Scientist: Our target is a helix-turn-helix DNA binding domain protein from Bongovirus: MAYRIDREGPTPDRNEVGNWIQTLPTALRNLARIARMYTDGGWLVEWHESDRAFTATLAHGHVKVTYRLVTQD

The starting nanobody is: EVQLVESGGRLVRTGGSLRLSCAASGSISGIDLMGWFRQAPGKEREVVALIFTGDGKTWHADFVKGRFTISRDNAKNTVYLQMNSLKPEDTAVYYCAAFSFDPPSFYWGQGTQVTVSS

In silico complex, binder last:
């Protein structure tokens, strides 16, 4: 079972498909680290999908980015 | 690496005008978004205005709409905040910020003090 962190950017040209990660604990630590970077950067971070996704927003949602953990089929 | 240098903060009277500048240098090609934030004593830092570096779209907070305008000089990699009809409530340290999404990177200037007297 492998895991990946994907970004949906404020525009499609800022979308990114992440690299495969072998374990869930590592993937969750990486996701949390990215979320902390956004919080430290002054963005509002909200968690979703049982902490497997988060959104970061500025300007009351006018600028939004989403990170989501994806599982390999 | 990106460095941001703000300038232009000073003391001005209520109703006055002021223009802040933020010069960006270093590895600036990856910056997707720039903006101005402010923090008054005892308050949380808040977003004032944003500009996308790609298409130049802007956003302004409701509390400054009609009074402040963000703009960018494409040739100089400099972002401005034109501040008109200043009020004592606008007194704060103003910070320039720059954001990249790939990889996520967040840069802040050291701030410039704006003081609006009665």
């Amino acid at each position: 079972m492998a895991y990946r962190i994907d970004r949906e950017g404020p525009t499609p040209d800022r979308n990114e498909v992440g690299n495969w990660i072998q374990t869930l604990p590592t993937a969750l630590r990486n996701l949390a680290r990215i979320a902390r970077m956004y919080t430290d950067g002054g963005w509002l971070v909200e968690w979703h999908e049982s902490d497997r996704a988060f959104t970061a927003t500025l300007a009351h949602g006018h600028v939004k980015v989403t990170y989501r953990l994806v599982t390999q089929d | 690496e990106v460095q941001l240098v703000e300038s232009g903060g000073r003391l001005v009277r209520t109703g006055g005008s002021l223009r802040l500048s933020c010069a960006a240098s270093g590895s600036i090609s990856g910056i997707d978004l720039m903006g101005w934030f402010r923090q008054a004593p005892g308050k949380e830092r808040e977003v004032v205005a944003l500009i996308f570096t790609g298409d130049g779209k802007t956003w302004h907070a409701d509390f400054v709409k009609g009074r402040f305008t963000i703009s960018r000089d494409n040739a100089k990699n400099t972002v401005y905040l034109q501040m008109n009809s200043l009020k004592p409530e606008d007194t704060a340290v103003y910070y320039c910020a720059a954001f990249s999404f790939d990889p996520p990177s967040f840069y802040w200037g050291q701030g410039t003090q704006v003081t609006v007297s009665s």

How does it sit, numbering each chain sequentially?

Colleague: Nothing here is measured; every structure and binding effect is a model's prediction. The binder's CDR3 lays Pro104 and Phe106 against the target helix around Tyr38, while Phe99 and Phe101 touch target Trp43. Framework and CDR2 residues cover target Leu58 and Ala59, and CDR1's Asp32 forms a salt bridge with target Arg14.

Scientist: Would the binder edits Leu50Asn and Thr58Ser be worth keeping?

Colleague: No, predicted binding declines. In CDR2, Leu50 rests against target Leu58, whereas asparagine only grazes target Ala59 and Val63. Binder position 58 makes no lasting contact either way. A polar amide may suit this greasy patch poorly, though neither edit is isolated.

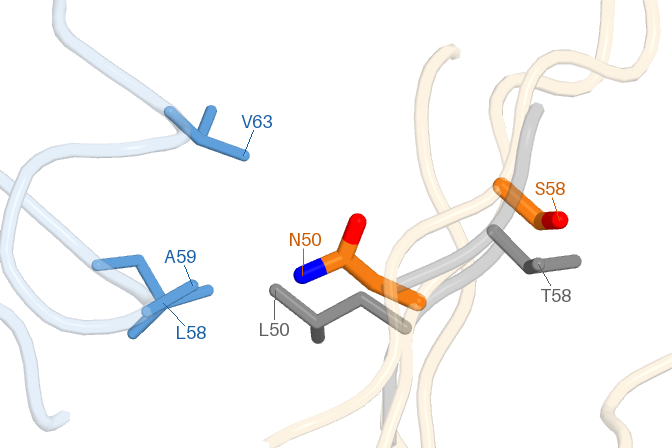
Leu50Asn and Thr58Ser near target Leu58, Ala59 and Val63, with old side chains gray, new ones orange and target residues blue. Here and below, any dashes link polar atoms that lie close in one sampled model; the description keeps to bonds found in a majority of the models.

Scientist: Rate Asp32Glu with Phe106Thr: helps, hurts, or neutral?

Colleague: Hurts, in the prediction. Glutamate keeps the bridge to target Arg14. Phe106 covers target Met37, Tyr38, Gly41 and Trp43, but threonine reaches only Gly41, so losing the broad ring is the likelier cause.

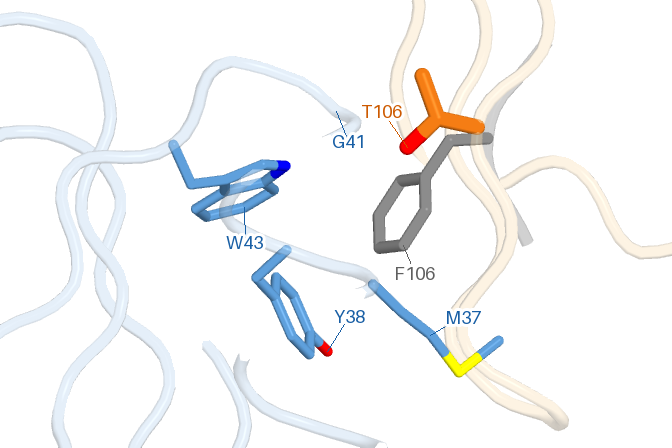
Phe106Thr beside target Met37, Tyr38, Gly41 and Trp43.

Scientist: Is Asp32Glu with Phe101Gly stronger or weaker than the running best?

Colleague: Neither; it is modelled about on par. Glycine gives up packing against target Pro10, Arg14, Tyr38 and Trp43, and its backbone hydrogen bond moves from target Arg7 to Tyr67. Glu32 bridges both Arg7 and Arg14, and binder Ile31 gains a backbone hydrogen bond to Arg14, perhaps compensating.

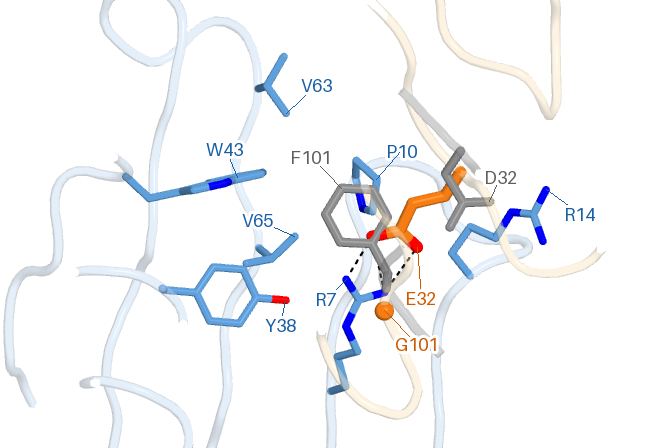
Phe101Gly and Asp32Glu near target Arg7, Pro10, Arg14, Tyr38 and Trp43.

Scientist: Would Leu33Ile with Leu50Ile be worth adopting?

Colleague: Not especially; predicted binding barely changes. In CDR1, Ile33 keeps target Trp43 but loses Val63, and Ile50 leaves target Leu58. Staying hydrophobic may matter more than those particular contacts.

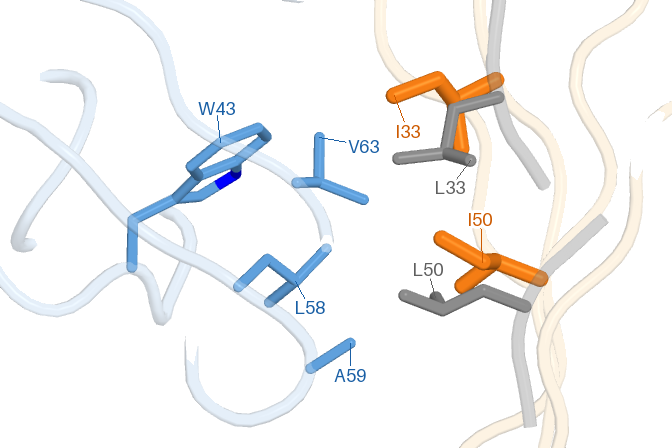
Leu33Ile and Leu50Ile near target Trp43, Leu58, Ala59 and Val63.

Scientist: How do you rate Asp55Thr?

Colleague: Neutral, as computed. Neither side chain at this CDR2 position holds on to the target.

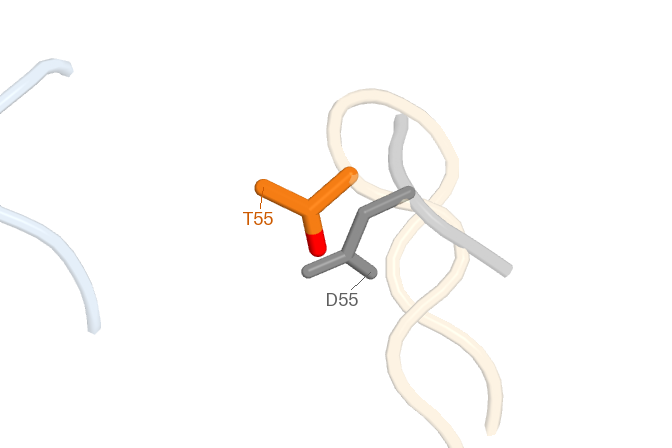
Asp55Thr in the binder.

Scientist: Is the Thr58Leu variant stronger or weaker?

Colleague: Neither, by prediction. Like threonine, leucine finds no steady partner, so its extra hydrophobic surface probably goes unused.

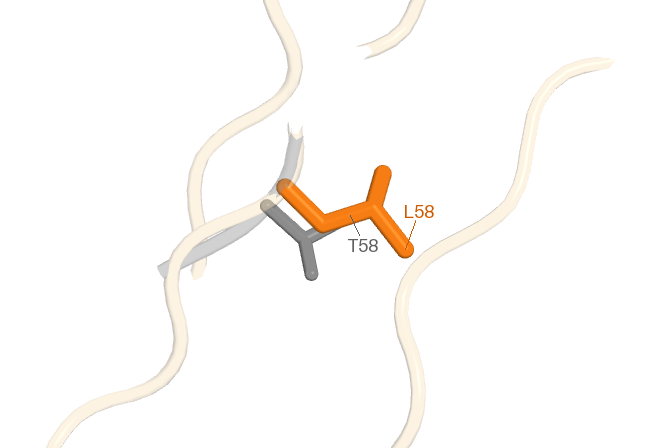
Thr58Leu in the binder.

Scientist: Would Pro103Gly be worth keeping?

Colleague: Yes, predicted binding improves, and this becomes the running best. Neither residue contacts the target steadily, but neighbouring Pro104 now reaches Ile34 on the target helix. Replacing rigid proline with flexible glycine may let CDR3 settle better.

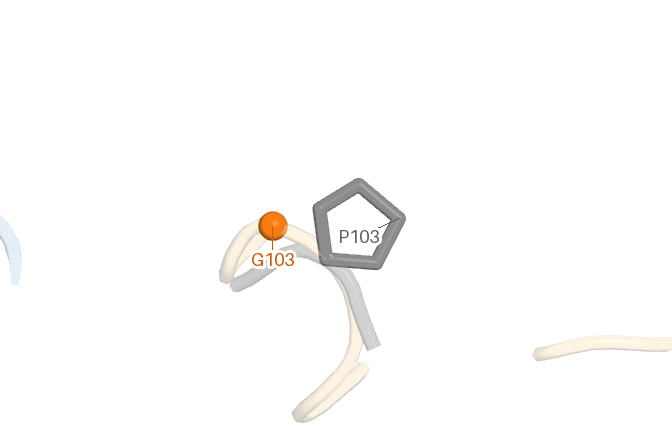
Pro103Gly in the binder.

Scientist: With Gly103 carried forward, rate Thr58Lys plus Ser105Lys.

Colleague: Neutral in the model. These CDR2 and CDR3 positions lack stable contacts before and after, leaving the new charges without target partners.

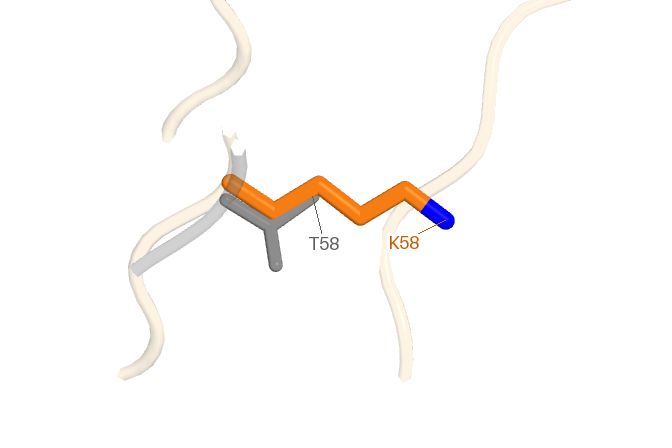
Thr58Lys in the binder.

Scientist: Does Ile28Thr make a stronger or weaker binder?

Colleague: Neither, it is predicted to be level. This CDR1 position stays off the target. Binder Pro104 loses target Ile34, suggesting that contact alone doesn't explain the earlier glycine gain.

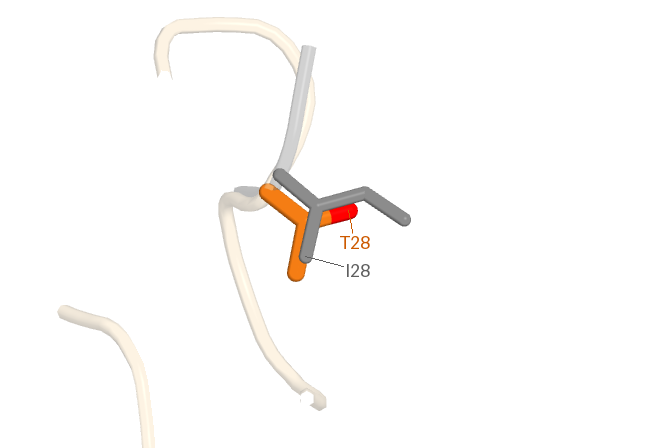
Ile28Thr in the binder.

Scientist: Is Thr53Glu worth adopting?

Colleague: Not especially; computed binding hardly moves. Neither residue engages the target from this CDR2 site. Binder Leu33 loses target Trp43, and binder Pro104 loses target Ile34, without evident cost.

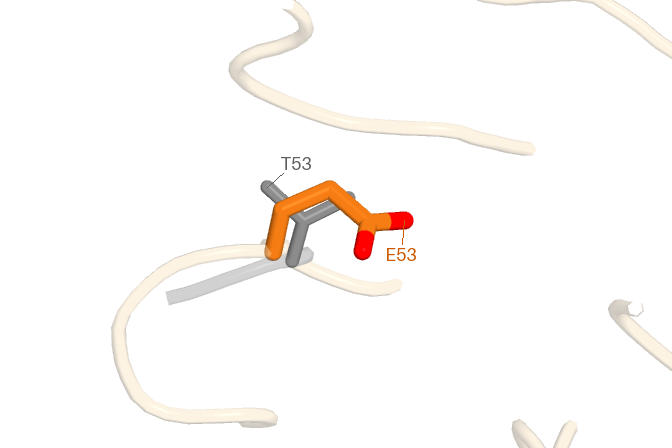
Thr53Glu in the binder.

Scientist: Does Thr58Lys alone help or hurt?

Colleague: It is predicted to be neutral. Threonine has no steady contact, and the longer lysine merely brushes target His62.

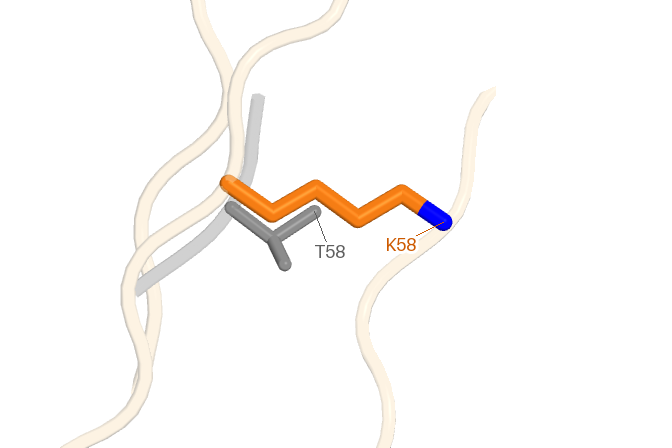
Thr58Lys in the binder.

Scientist: Is Gly30Glu with Phe52Asp stronger or weaker than the running best?

Colleague: Stronger, by prediction, and both edits carry forward. In CDR2, Phe52 leans on target Val63; aspartate instead forms a salt bridge with target Arg14, to which binder Asp32 adds a backbone hydrogen bond. CDR1's position 30 stays out of contact. Charge pairing around the arginine is a plausible reason, but the edits aren't separated.

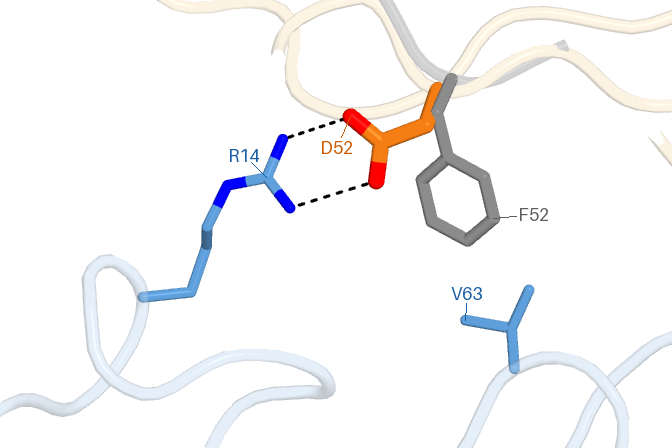
Phe52Asp near target Arg14 and Val63.

Scientist: On this new background, would Ile28Thr be worth keeping?

Colleague: Not especially; expected binding is much the same. Again, neither side chain has a lasting target partner.

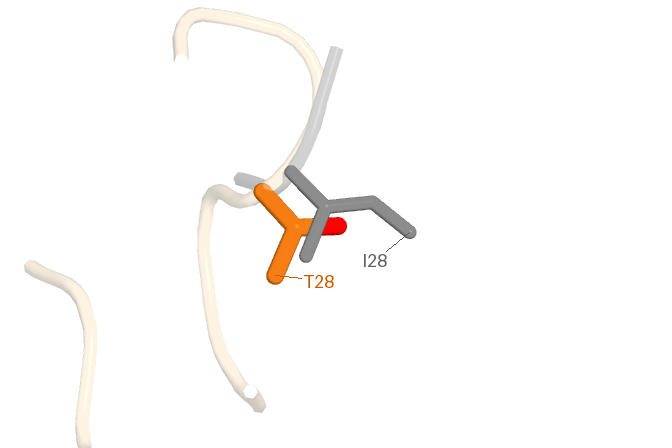
Ile28Thr in the binder.

Scientist: Rate this round's Asp55Tyr and Gly56Asp.

Colleague: Neutral, as modelled. Unlike Asp55, tyrosine lies against target Thr11, Asp13 and Arg14 and hydrogen bonds to Asp13, while binder position 56 stays free. The contacts don't explain why no gain follows.

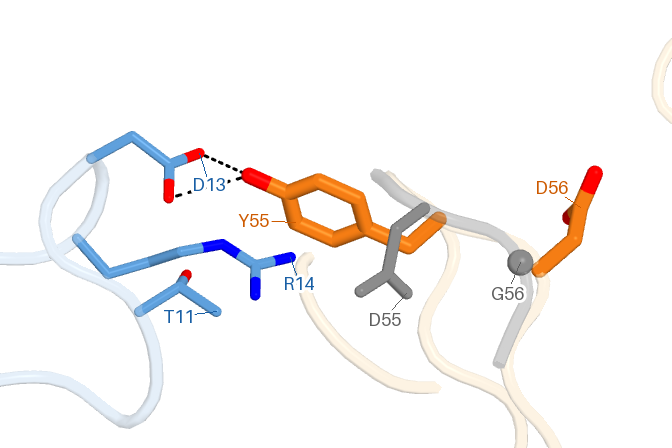
Asp55Tyr and Gly56Asp near target Thr11, Asp13 and Arg14.

Scientist: Is Asp52Thr with Gly103Ser stronger or weaker?

Colleague: Weaker, in the prediction. Threonine drops the bridge to target Arg14, and binder Asp32 loses its backbone bond there. Serine, like glycine, only skims target Met37. Binder Phe37 and Phe99 leave target Leu58, although Phe99 gains target Tyr38 and binder Asp102 bridges target Arg7. Lost charge pairing, reduced loop freedom or both could be responsible.

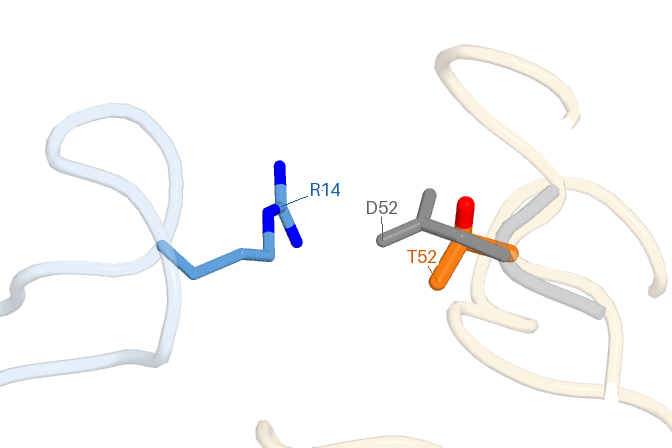
Asp52Thr near target Arg14.

Scientist: Would Lys57Gln be worth adopting?

Colleague: Not especially; modelled binding barely shifts. Neither side chain at this CDR2 site grips the target, so the charge seems dispensable.

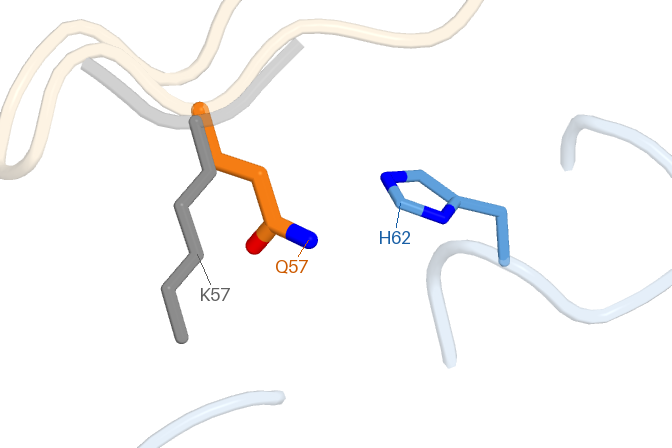
Lys57Gln near target His62.

Scientist: Pro104Phe: helps, hurts, or neutral?

Colleague: Hurts, and the predicted loss is large. Proline sits against target Met37 and Tyr38; phenylalanine meets target Ile34, Met37 and Tyr67. Binder Phe106 loses Met37 and Tyr38, and binder Phe99 loses target Leu58. Despite new contacts elsewhere, the bulky ring appears to disrupt how CDR3 fits the helix.

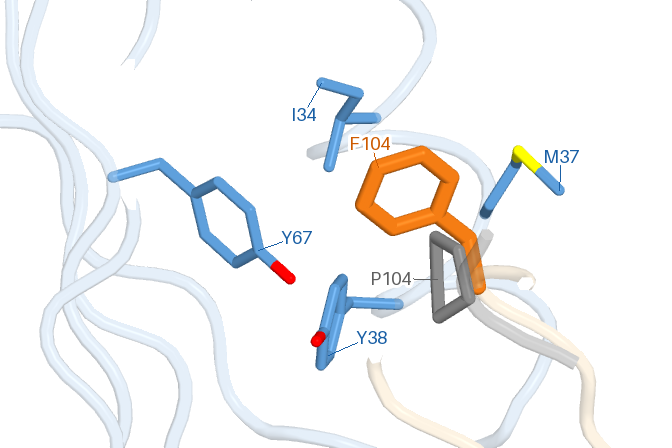
Pro104Phe beside target Ile34, Met37, Tyr38 and Tyr67.

Scientist: Is Ser100Arg with Asp102Arg stronger or weaker?

Colleague: Stronger, as computed, making it the running best. In CDR3, Asp102 sits near target Glu16, a like charge, whereas arginine lightly touches target Arg7 and Glu16. Position 100 has no steady contact either way. Binder Trp108 gains target Gly41, while binder Phe106 loses target Trp43. Relief of repulsion may explain the gain, though credit belongs to the pair.

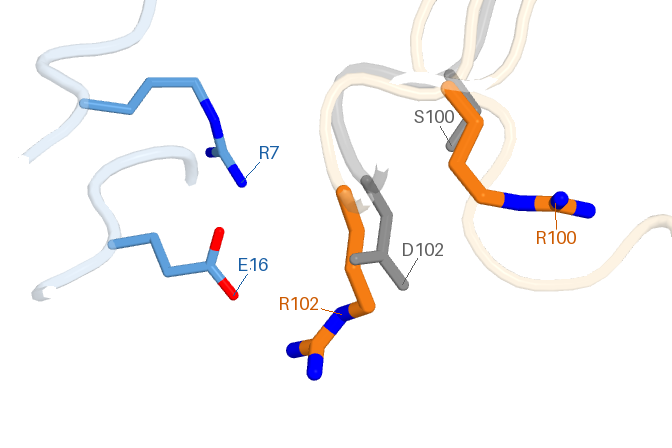
Asp102Arg and Ser100Arg near target Arg7 and Glu16.

Scientist: Would Leu50Val be worth keeping?

Colleague: Not especially; predicted binding is about level. Leucine presses against target Leu58, while the shorter valine only grazes Leu58 and Ala59, and binder Trp59 picks up target His60. As with isoleucine, a nonpolar replacement seems tolerated.

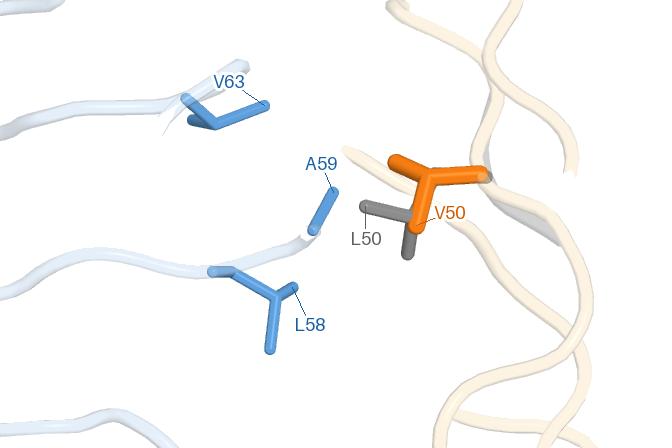
Leu50Val near target Leu58, Ala59 and Val63.

Scientist: Which design is best overall?

Colleague: The one carrying Gly30Glu, Phe52Asp, Ser100Arg, Asp102Arg and Pro103Gly. It is predicted to bind far better than the start, with a confidently modelled interface. Its sequence is: EVQLVESGGRLVRTGGSLRLSCAASGSISEIDLMGWFRQAPGKEREVVALIDTGDGKTWHADFVKGRFTISRDNAKNTVYLQMNSLKPEDTAVYYCAAFRFRGPSFYWGQGTQVTVSS

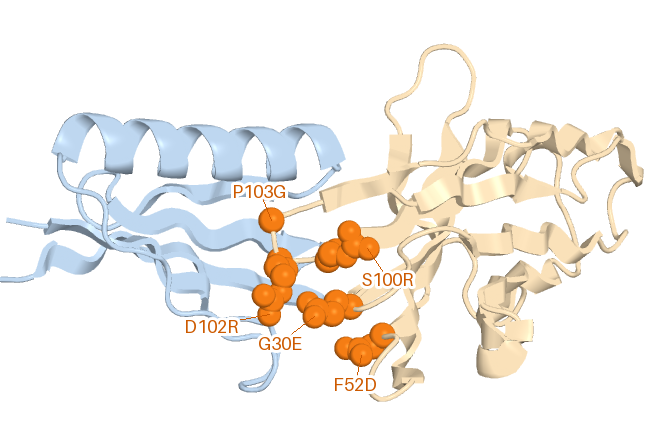
The final complex, with the target pale blue, the binder pale orange and side chains that differ from the start as orange spheres.

Scientist: So what does this target want from a binder?

Colleague: The predictions favor hydrophobic packing with well-matched charges beside it. On the target helix, that means compact Pro104 and aromatic Phe106 against Met37 and Tyr38, with flexible glycine at binder position 103. Binder Leu33, Phe99 and Phe101 cover target Trp43, though the Phe101 ring can go when Asp32Glu comes with it. Binder Phe37, Val47, Leu50 and Trp59 cover target Leu58 and Ala59, and position 50 appears to accept other aliphatic side chains.

For charge, they favor acids at binder positions 32 and 52 facing target Arg14, and arginines at 100 and 102, leaving no acid at 102 beside target Glu16. Those preferences rest on paired edits.

They argue most clearly against a bulky ring at binder position 104 and, less certainly, against a small residue at 106, a polar one at 50 or losing the acid at 52. The edits at peripheral positions 28, 53, 55 to 58 and 105 offer no predicted gain, even when they add contacts.